# Substitutions in a minibinder against O-acetyl-ADP-ribose deacetylase 1

The target was O-acetyl-ADP-ribose deacetylase 1 from Amphibalanus amphitrite.

Target sequence: MDSNVTMVSGDIFSCPSSHSMAHCISADCRLGKGIALTFKMKFGGVPEIRSQHCRPGEVAVLRRGERFIYALVTKQKYSDRPTYDTLRRSLHALKEHCVAHDVKHLAMPRIGCGLDRLSWDRVLAMIRSEFKDTSVKVEIYSL

Starting binder sequence: QALRYMSFMSKAELREYLRQRLLARAEERRRRRDYVDEDGPPDPNDAETEEMLELFDELEEEQ

Predicted starting complex, target first:
Amino acid sequence: MDSNVTMVSGDIFSCPSSHSMAHCISADCRLGKGIALTFKMKFGGVPEIRSQHCRPGEVAVLRRGERFIYALVTKQKYSDRPTYDTLRRSLHALKEHCVAHDVKHLAMPRIGCGLDRLSWDRVLAMIRSEFKDTSVKVEIYSL
Amino acid sequence: QALRYMSFMSKAELREYLRQRLLARAEERRRRRDYVDEDGPPDPNDAETEEMLELFDELEEEQ
Repeated sequence: MDSNVTMVSGDIFSCPSSHSMAHCISADCRLGKGIALTFKMKFGGVPEIRSQHCRPGEVAVLRRGERFIYALVTKQKYSDRPTYDTLRRSLHALKEHCVAHDVKHLAMPRIGCGLDRLSWDRVLAMIRSEFKDTSVKVEIYSL
Repeated sequence: QALRYMSFMSKAELREYLRQRLLARAEERRRRRDYVDEDGPPDPNDAETEEMLELFDELEEEQ
């Protein structure tokens, strides 16, 4: 039985331009550090994200060409920490949008991981559980 | 001080210069760490990065 969640060694920003992408942000839409800053500089759209008025546990969506760029809102302020609950709810909203819009490929980093991070083993289990009954191919990039 | 050096550029040129600088800064930090989603501890360059980002955001709002 093939898993629809795989690990990829590489730079997520080198993924095919038809693949949708996801990352985490705070509800205050700062996108001032880390990979979120790279997403901001490459894709723009912060006013569009802010206008969606997402709360922690939701997902903001940008359309860019043939793909979506998803911003999972996992915390209120940029200086807050995410929780397993907000991440789980954001992942559910992400999956629902992907299924509803027939997203075939979804690239993401090792979300939720850092110095004050959630356990990657638990986050990976959440991702696998959320997407296991979908046709979405999830690729998790790490350098 | 970054503003001082950039006063001879058009706003469009300055915006693109800052975008490239901010991308390079974010990529450098990402490549030094195995995680891509978190910022990690405070960086000596954080203050400069914040100044560049504030100016970039101001220039974006002026469009």

All structures and binding changes here were computed, not measured, and reflect how a structure prediction model rated each mutant's interface.

## R to V at position 21, R to E at 30, D to N at 39

Predicted binding fell far below that of the starting binder, which remained the current lead. In helix 2, binder R30 had formed a salt bridge with target D11 and rested against F13, I35 and L143, while binder R21 and loop residue D39 had no stable contacts. Glutamate may have fitted poorly at 30, but the mutant could not be placed reliably.

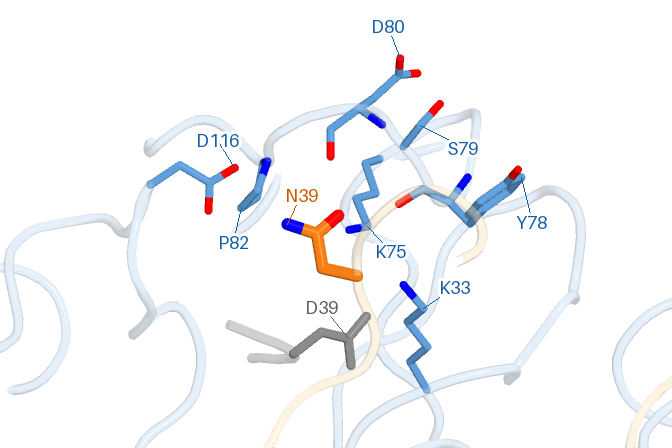
D to N at 39, overlaid on the earlier pose near target K33, K75 and Y78, with the old side chain gray, the new one orange and target residues blue. These views use one predicted model apiece and draw its polar contacts as dashes; some don't hold up in repeat predictions, and the text doesn't count them.

## E to D at position 27, R to K at 31, F to A at 56

The calculation disfavored this mutant. Aspartate at 27 still held a negative charge near target D11, and lysine at 31 lost the arginine's faint contact with D11 and L143. In helix 3, alanine no longer reached target M41 as phenylalanine had. The binder moved, and the lost hydrophobic packing plausibly contributed to the decline.

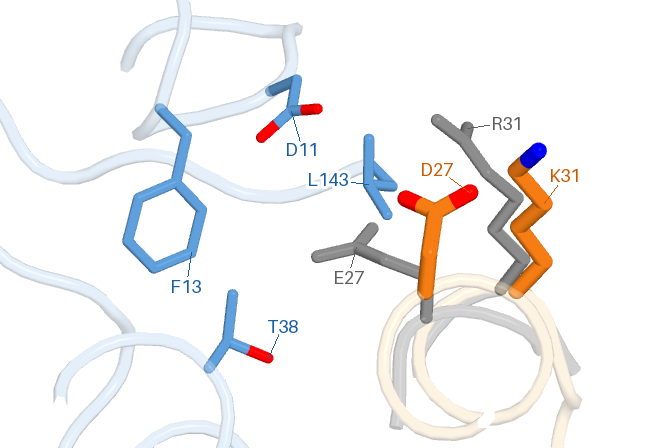
E to D at 27 and R to K at 31, with target D11, F13, T38 and L143.

## R to M at position 33, V to I at 36, D to F at 37

Predicted binding was sharply reduced. In the binder's loop, V36 had sat against target P109 and D37 had grazed I35 and C113; binder R33 had no lasting partner. The bulkier loop residues may have been hard to accommodate, though no dependable pose emerged to show it.

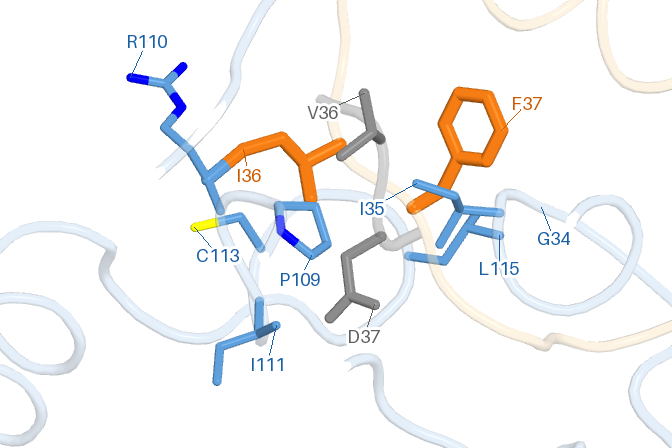
V to I at 36 and D to F at 37, among target I35, P109 and C113.

## R to F at position 19, R to E at 33, L to G at 53

This combination reduced predicted binding. Phenylalanine at 19, in helix 2, still touched target M41 but could not donate the arginine's hydrogen bond to its backbone. Glycine at 53 gave up leucine's contact with target G32 and may have loosened helix 3. Position 33 remained unengaged. The binder repositioned, breaking the salt bridge between its D46 and target K33.

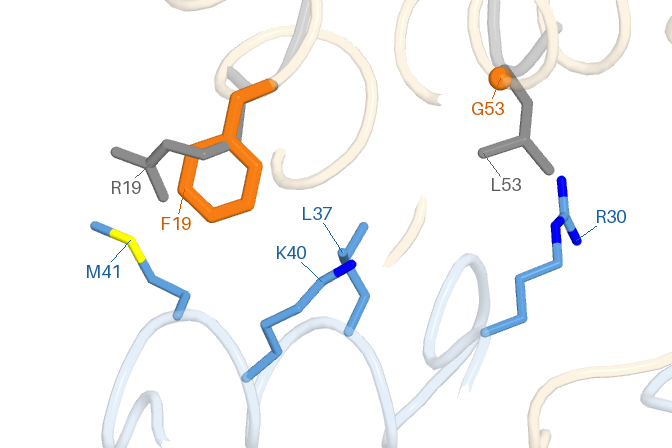
R to F at 19 and L to G at 53, with the old binder overlaid on the new pose near target R30, L37 and M41.

## R to Q at position 19, L to A at 22, V to L at 36

The calculation strongly disfavored these substitutions and gave no trustworthy complex. Binder R19 and L22 had both leaned on target M41, and V36 on P109. Shortening the first two could have left the methionine poorly covered, but the loop substitution might equally have been responsible.

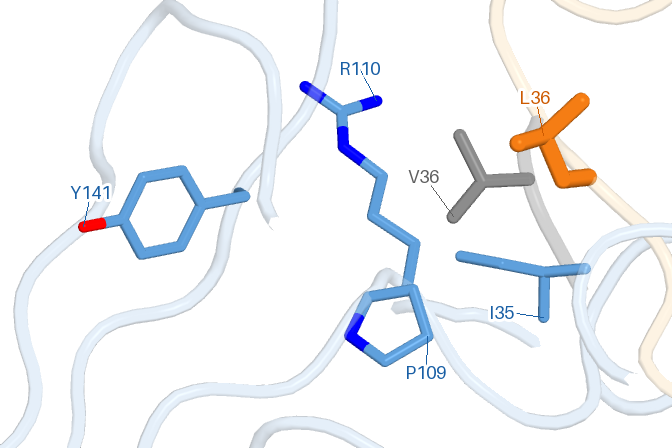
V to L at 36, beside target I35, P109 and R110.

## V to E at position 36, F to I at 56

Predicted binding dropped steeply, leaving the binder's placement uncertain. Glutamate introduced a charge where valine had met the nonpolar ring of target P109. Isoleucine replaced the aromatic contact with target M41 with a β-branched side chain, which is less comfortable in helices. Either could have hurt.

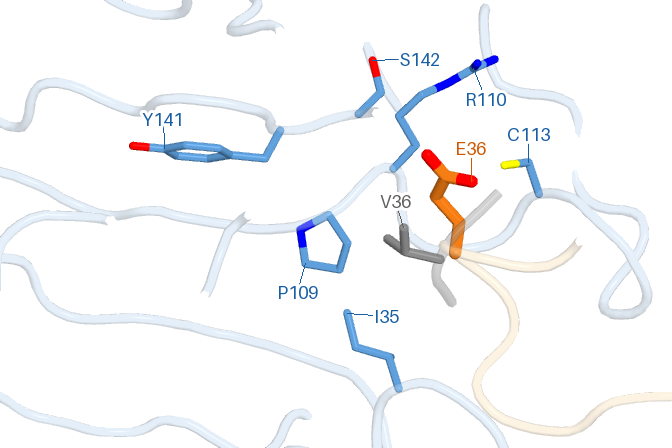
V to E at 36, near target I35, P109 and R110.

## M to A at position 6, E to L at 27, R to D at 30

The calculation favored this mutant, which became the current lead. Binder E27 had been near the like-charged target D11, whereas leucine nestled against F13 and T38. Aspartate at 30 surrendered the salt bridge to D11 but kept contact with I35 and hydrogen-bonded to T38. Position 6, in helix 1, stayed out of contact.

The binder also resettled, with its D34 now hydrogen-bonding to the backbone of target L143. Trading repulsion for hydrophobic contact probably helped, though no substitution was tested alone.

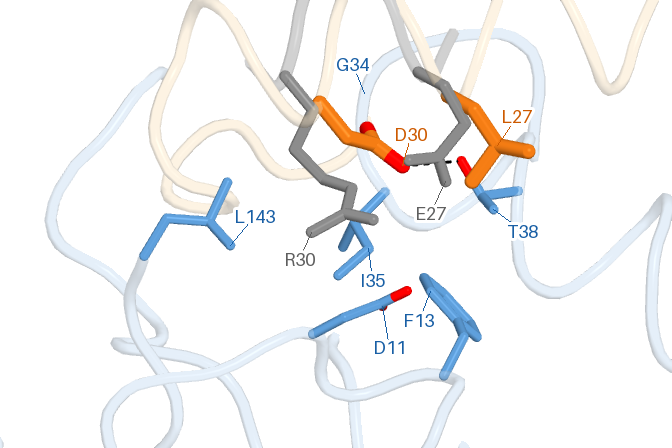
E to L at 27 and R to D at 30, with target D11, F13, I35 and T38.

## L to Y at position 22, P to E at 42

Against the new lead, predicted binding was greatly reduced. Tyrosine at 22 kept leucine's contact with target M41, reached L37 and T38, and hydrogen-bonded to T38. However, binder A26 lost L37 and T38, and binder L27 lost T38, suggesting that the ring gained its contacts by displacing its neighbors. In the loop, P42 had skimmed target K33 and Y78, and glutamate skimmed only K33.

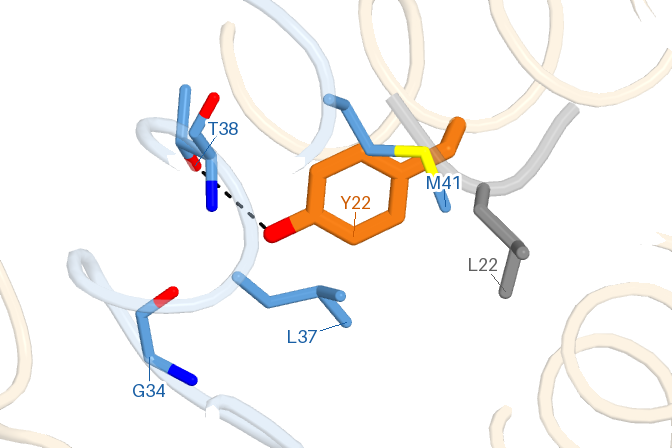
L to Y at 22, next to target L37, T38 and M41.

## D to F at position 30, V to A at 36, L to Y at 53

This mutant was heavily disfavored, with no credible docking predicted. Phenylalanine could not reproduce binder D30's hydrogen bond to target T38. Alanine trimmed V36, which in the current lead lay along target R110, C113 and G114, and tyrosine enlarged L53, which met target G32 and L37. Any of these could have spoiled the fit.

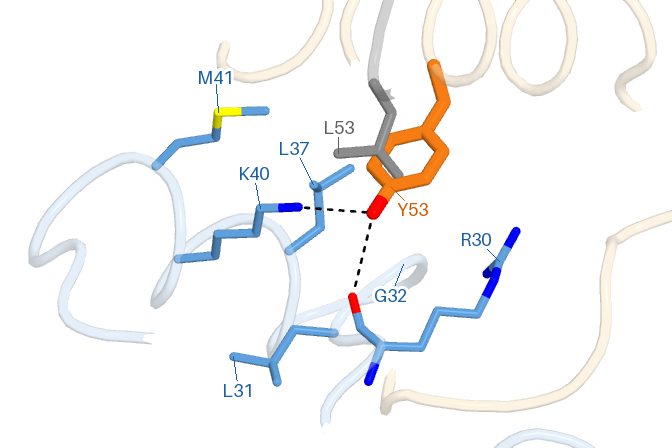
L to Y at 53, near target G32, L37 and M41.

## L to K at position 27, P to R at 41

A large loss in predicted binding followed, and the pose was unresolved. Lysine put a charge where binder L27 had made hydrophobic contact with target F13 and T38. Arginine replaced a loop proline that had touched target S79, possibly also making the loop floppier.

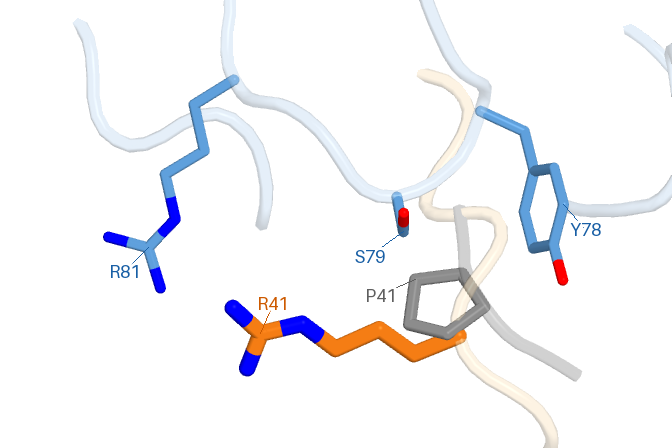
P to R at 41, beside target Y78, S79 and R81.

## D to E at position 34, G to M at 40

The calculation came down firmly against this pair and could not settle on a binding mode. In the loop, binder D34 had formed a salt bridge with target R110 and a hydrogen bond to the L143 backbone. Glutamate kept the charge but may have been too long for that geometry. Alternatively, methionine may not have fitted where G40 had brushed target K33, Y78 and L115.

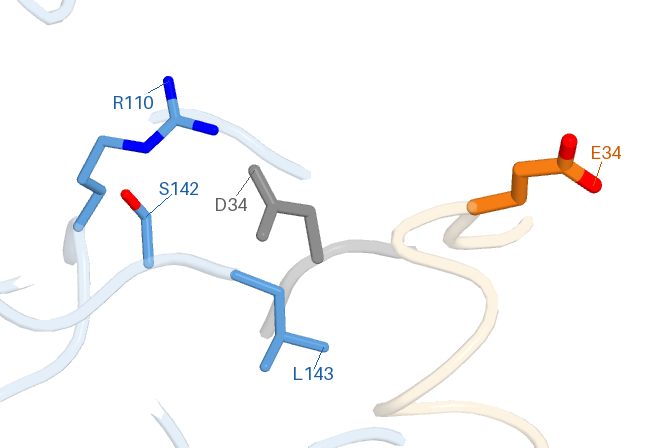
D to E at 34, overlaid on the earlier pose with target R110, S142 and L143.

## R to Y at position 29, E to P at 50

Predicted binding improved, and both substitutions were carried into the current lead. In helix 2, binder R29 had been close to the positively charged target K33; tyrosine instead lay against K33 and G34. Proline at 50, in helix 3, abandoned a salt bridge with target R30 and only grazed it.

Meanwhile, binder Y35 gained contact with target P109 and Y141 and a hydrogen bond to the I12 backbone, while binder E38 lost its contacts with G112 and C113. Relief of repulsion and better seating of Y35 may have outweighed the losses.

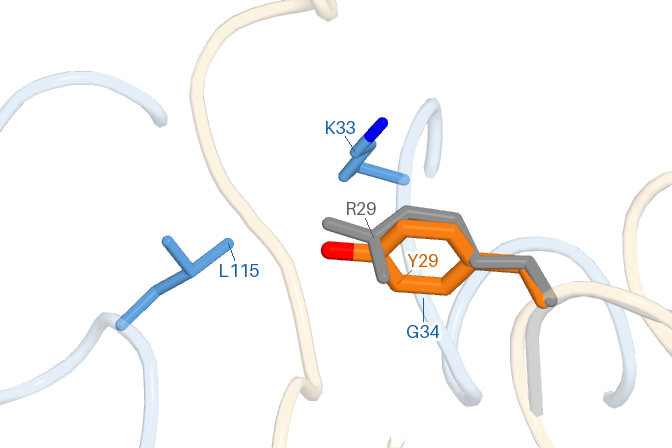
R to Y at 29, with target K33, G34 and L115.

## R to Y at position 19, D to I at 34, E to V at 38

These substitutions cut predicted binding severely, and no reliable complex was obtained. Binder R19 had hydrogen-bonded to the backbone of target M41, D34 had engaged R110 and L143, and loop residue E38 had hydrogen-bonded to the backbone at C24 and I111. Valine removed a like charge near target D116, but the lost polar anchors probably mattered more.

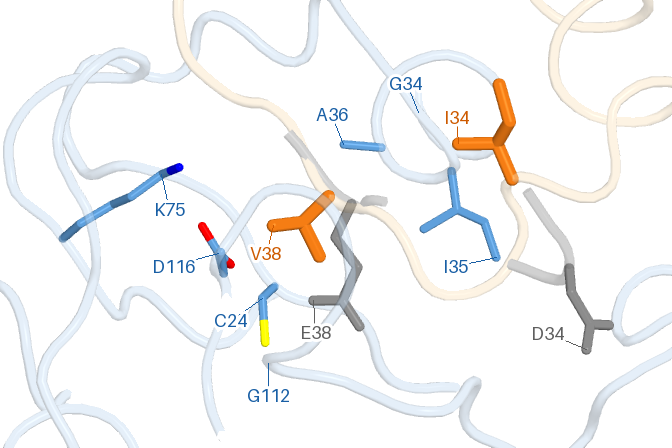
D to I at 34 and E to V at 38, with target C24, I35, A36 and D116.

## E to R at position 51, L to V at 55, F to Y at 56

Predicted binding was essentially unchanged, so the current lead was kept. Of these helix 3 positions, 51 and 55 made no persistent contact before or after. Tyrosine at 56 preserved the contact with target M41 and added K40, consistent with either aromatic ring serving there.

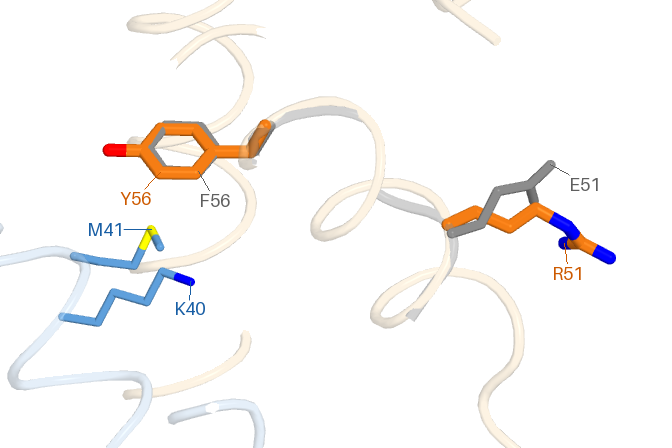
E to R at 51 and F to Y at 56, with target K40 and M41.

## D to G at position 34, G to S at 40, P to E at 50

This set was disfavored by the calculation. Glycine at 34 lost the salt bridge to target R110 and the hydrogen bond to L143, while serine at 40 stayed peripheral. Restoring glutamate at 50 recovered the salt bridge with target R30, yet binder Y35 lost its hold on I12, P109 and Y141. That recovered bridge apparently could not offset a less well anchored loop.

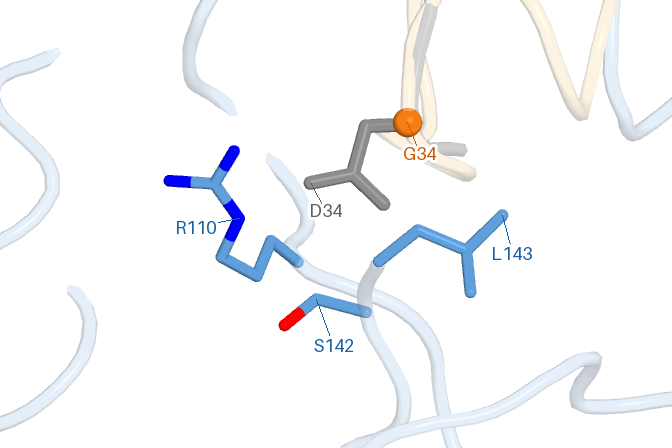
D to G at 34, near target R110, S142 and L143.

## L to A at position 22, D to Y at 39

Predicted binding was much reduced, with no convincing placement. Alanine shortened the side chain that had met target M41. Binder D39 had hydrogen-bonded to the backbone of target G32 and tucked against A36, a site that may have been too tight for tyrosine.

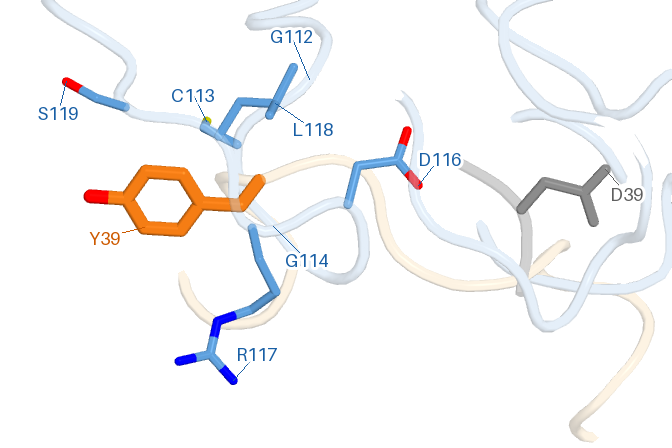
D to Y at 39, overlaid on the earlier pose near target G112, C113, G114 and D116.

## D to T at position 30, V to Q at 36, D to M at 39

The calculation strongly disfavored this mutant. Threonine at 30 kept the hydrogen bond to target T38 but lost the one to the I35 backbone. Glutamine at 36 touched target P109, giving up valine's contacts with C113 and G114, including the backbone pairing with G114. Methionine at 39 lay against target K33 and L115, without the hydrogen bonds to G32 and K75. The binder moved, and its D34 lost its bonds to R110 and L143, suggesting that the loop's anchors depended on one another.

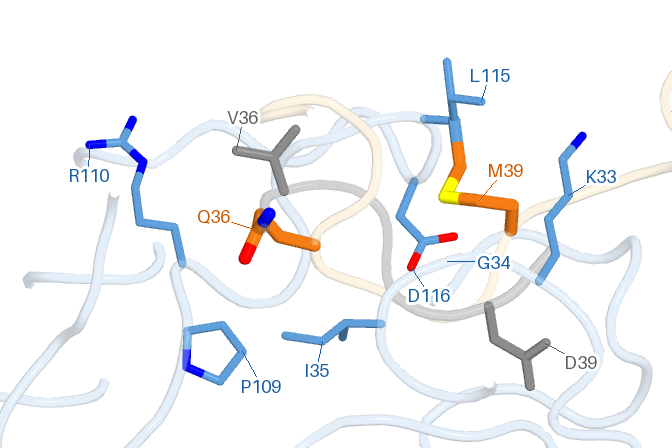
V to Q at 36 and D to M at 39, among target K33, P109 and L115.

## What the predictions favored against this target

The best design carried M to A at position 6, E to L at 27, R to Y at 29, R to D at 30 and E to P at 50. Its predicted binding was far better than the starting binder's, and its interface was modelled with confidence.

Final binder sequence: QALRYASFMSKAELREYLRQRLLARALEYDRRRDYVDEDGPPDPNDAETPEMLELFDELEEEQ

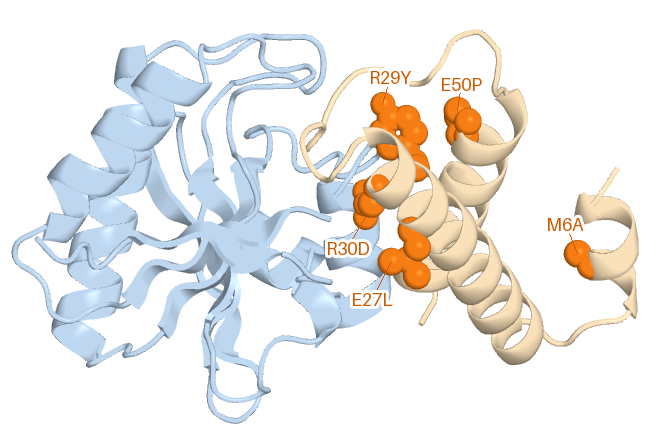
The final complex, with the target pale blue, the binder pale orange and side chains that differ from the start as orange spheres.

Because substitutions came in groups, preferences at single positions remained inferences. Against the target helix spanning I35 to K42, the predictions favored largely hydrophobic coverage from binder L22, L23, A26, L27, L53 and an aromatic residue at 56. Polar support came from binder R19 at the M41 backbone, D30 at I35 and T38, and D57 at K40. Tyrosine at 29 suited target K33 and G34.

The binder's loop carried much of the remaining interface. The favored design had a short acid at 34 for target R110 and L143, tyrosine at 35 against I12, P109 and Y141, and valine at 36 along C113 and G114. D37, E38 and D39 hydrogen-bonded to target backbone.

The predictions argued against a charge at binder position 27, resizing L22 or L53, and replacing R19, D34, V36 or D39. Every mutant that altered V36 fared far worse. Salt bridges were not worth keeping at any cost, since both improvements gave one up while removing a like-charge pairing and gaining packing.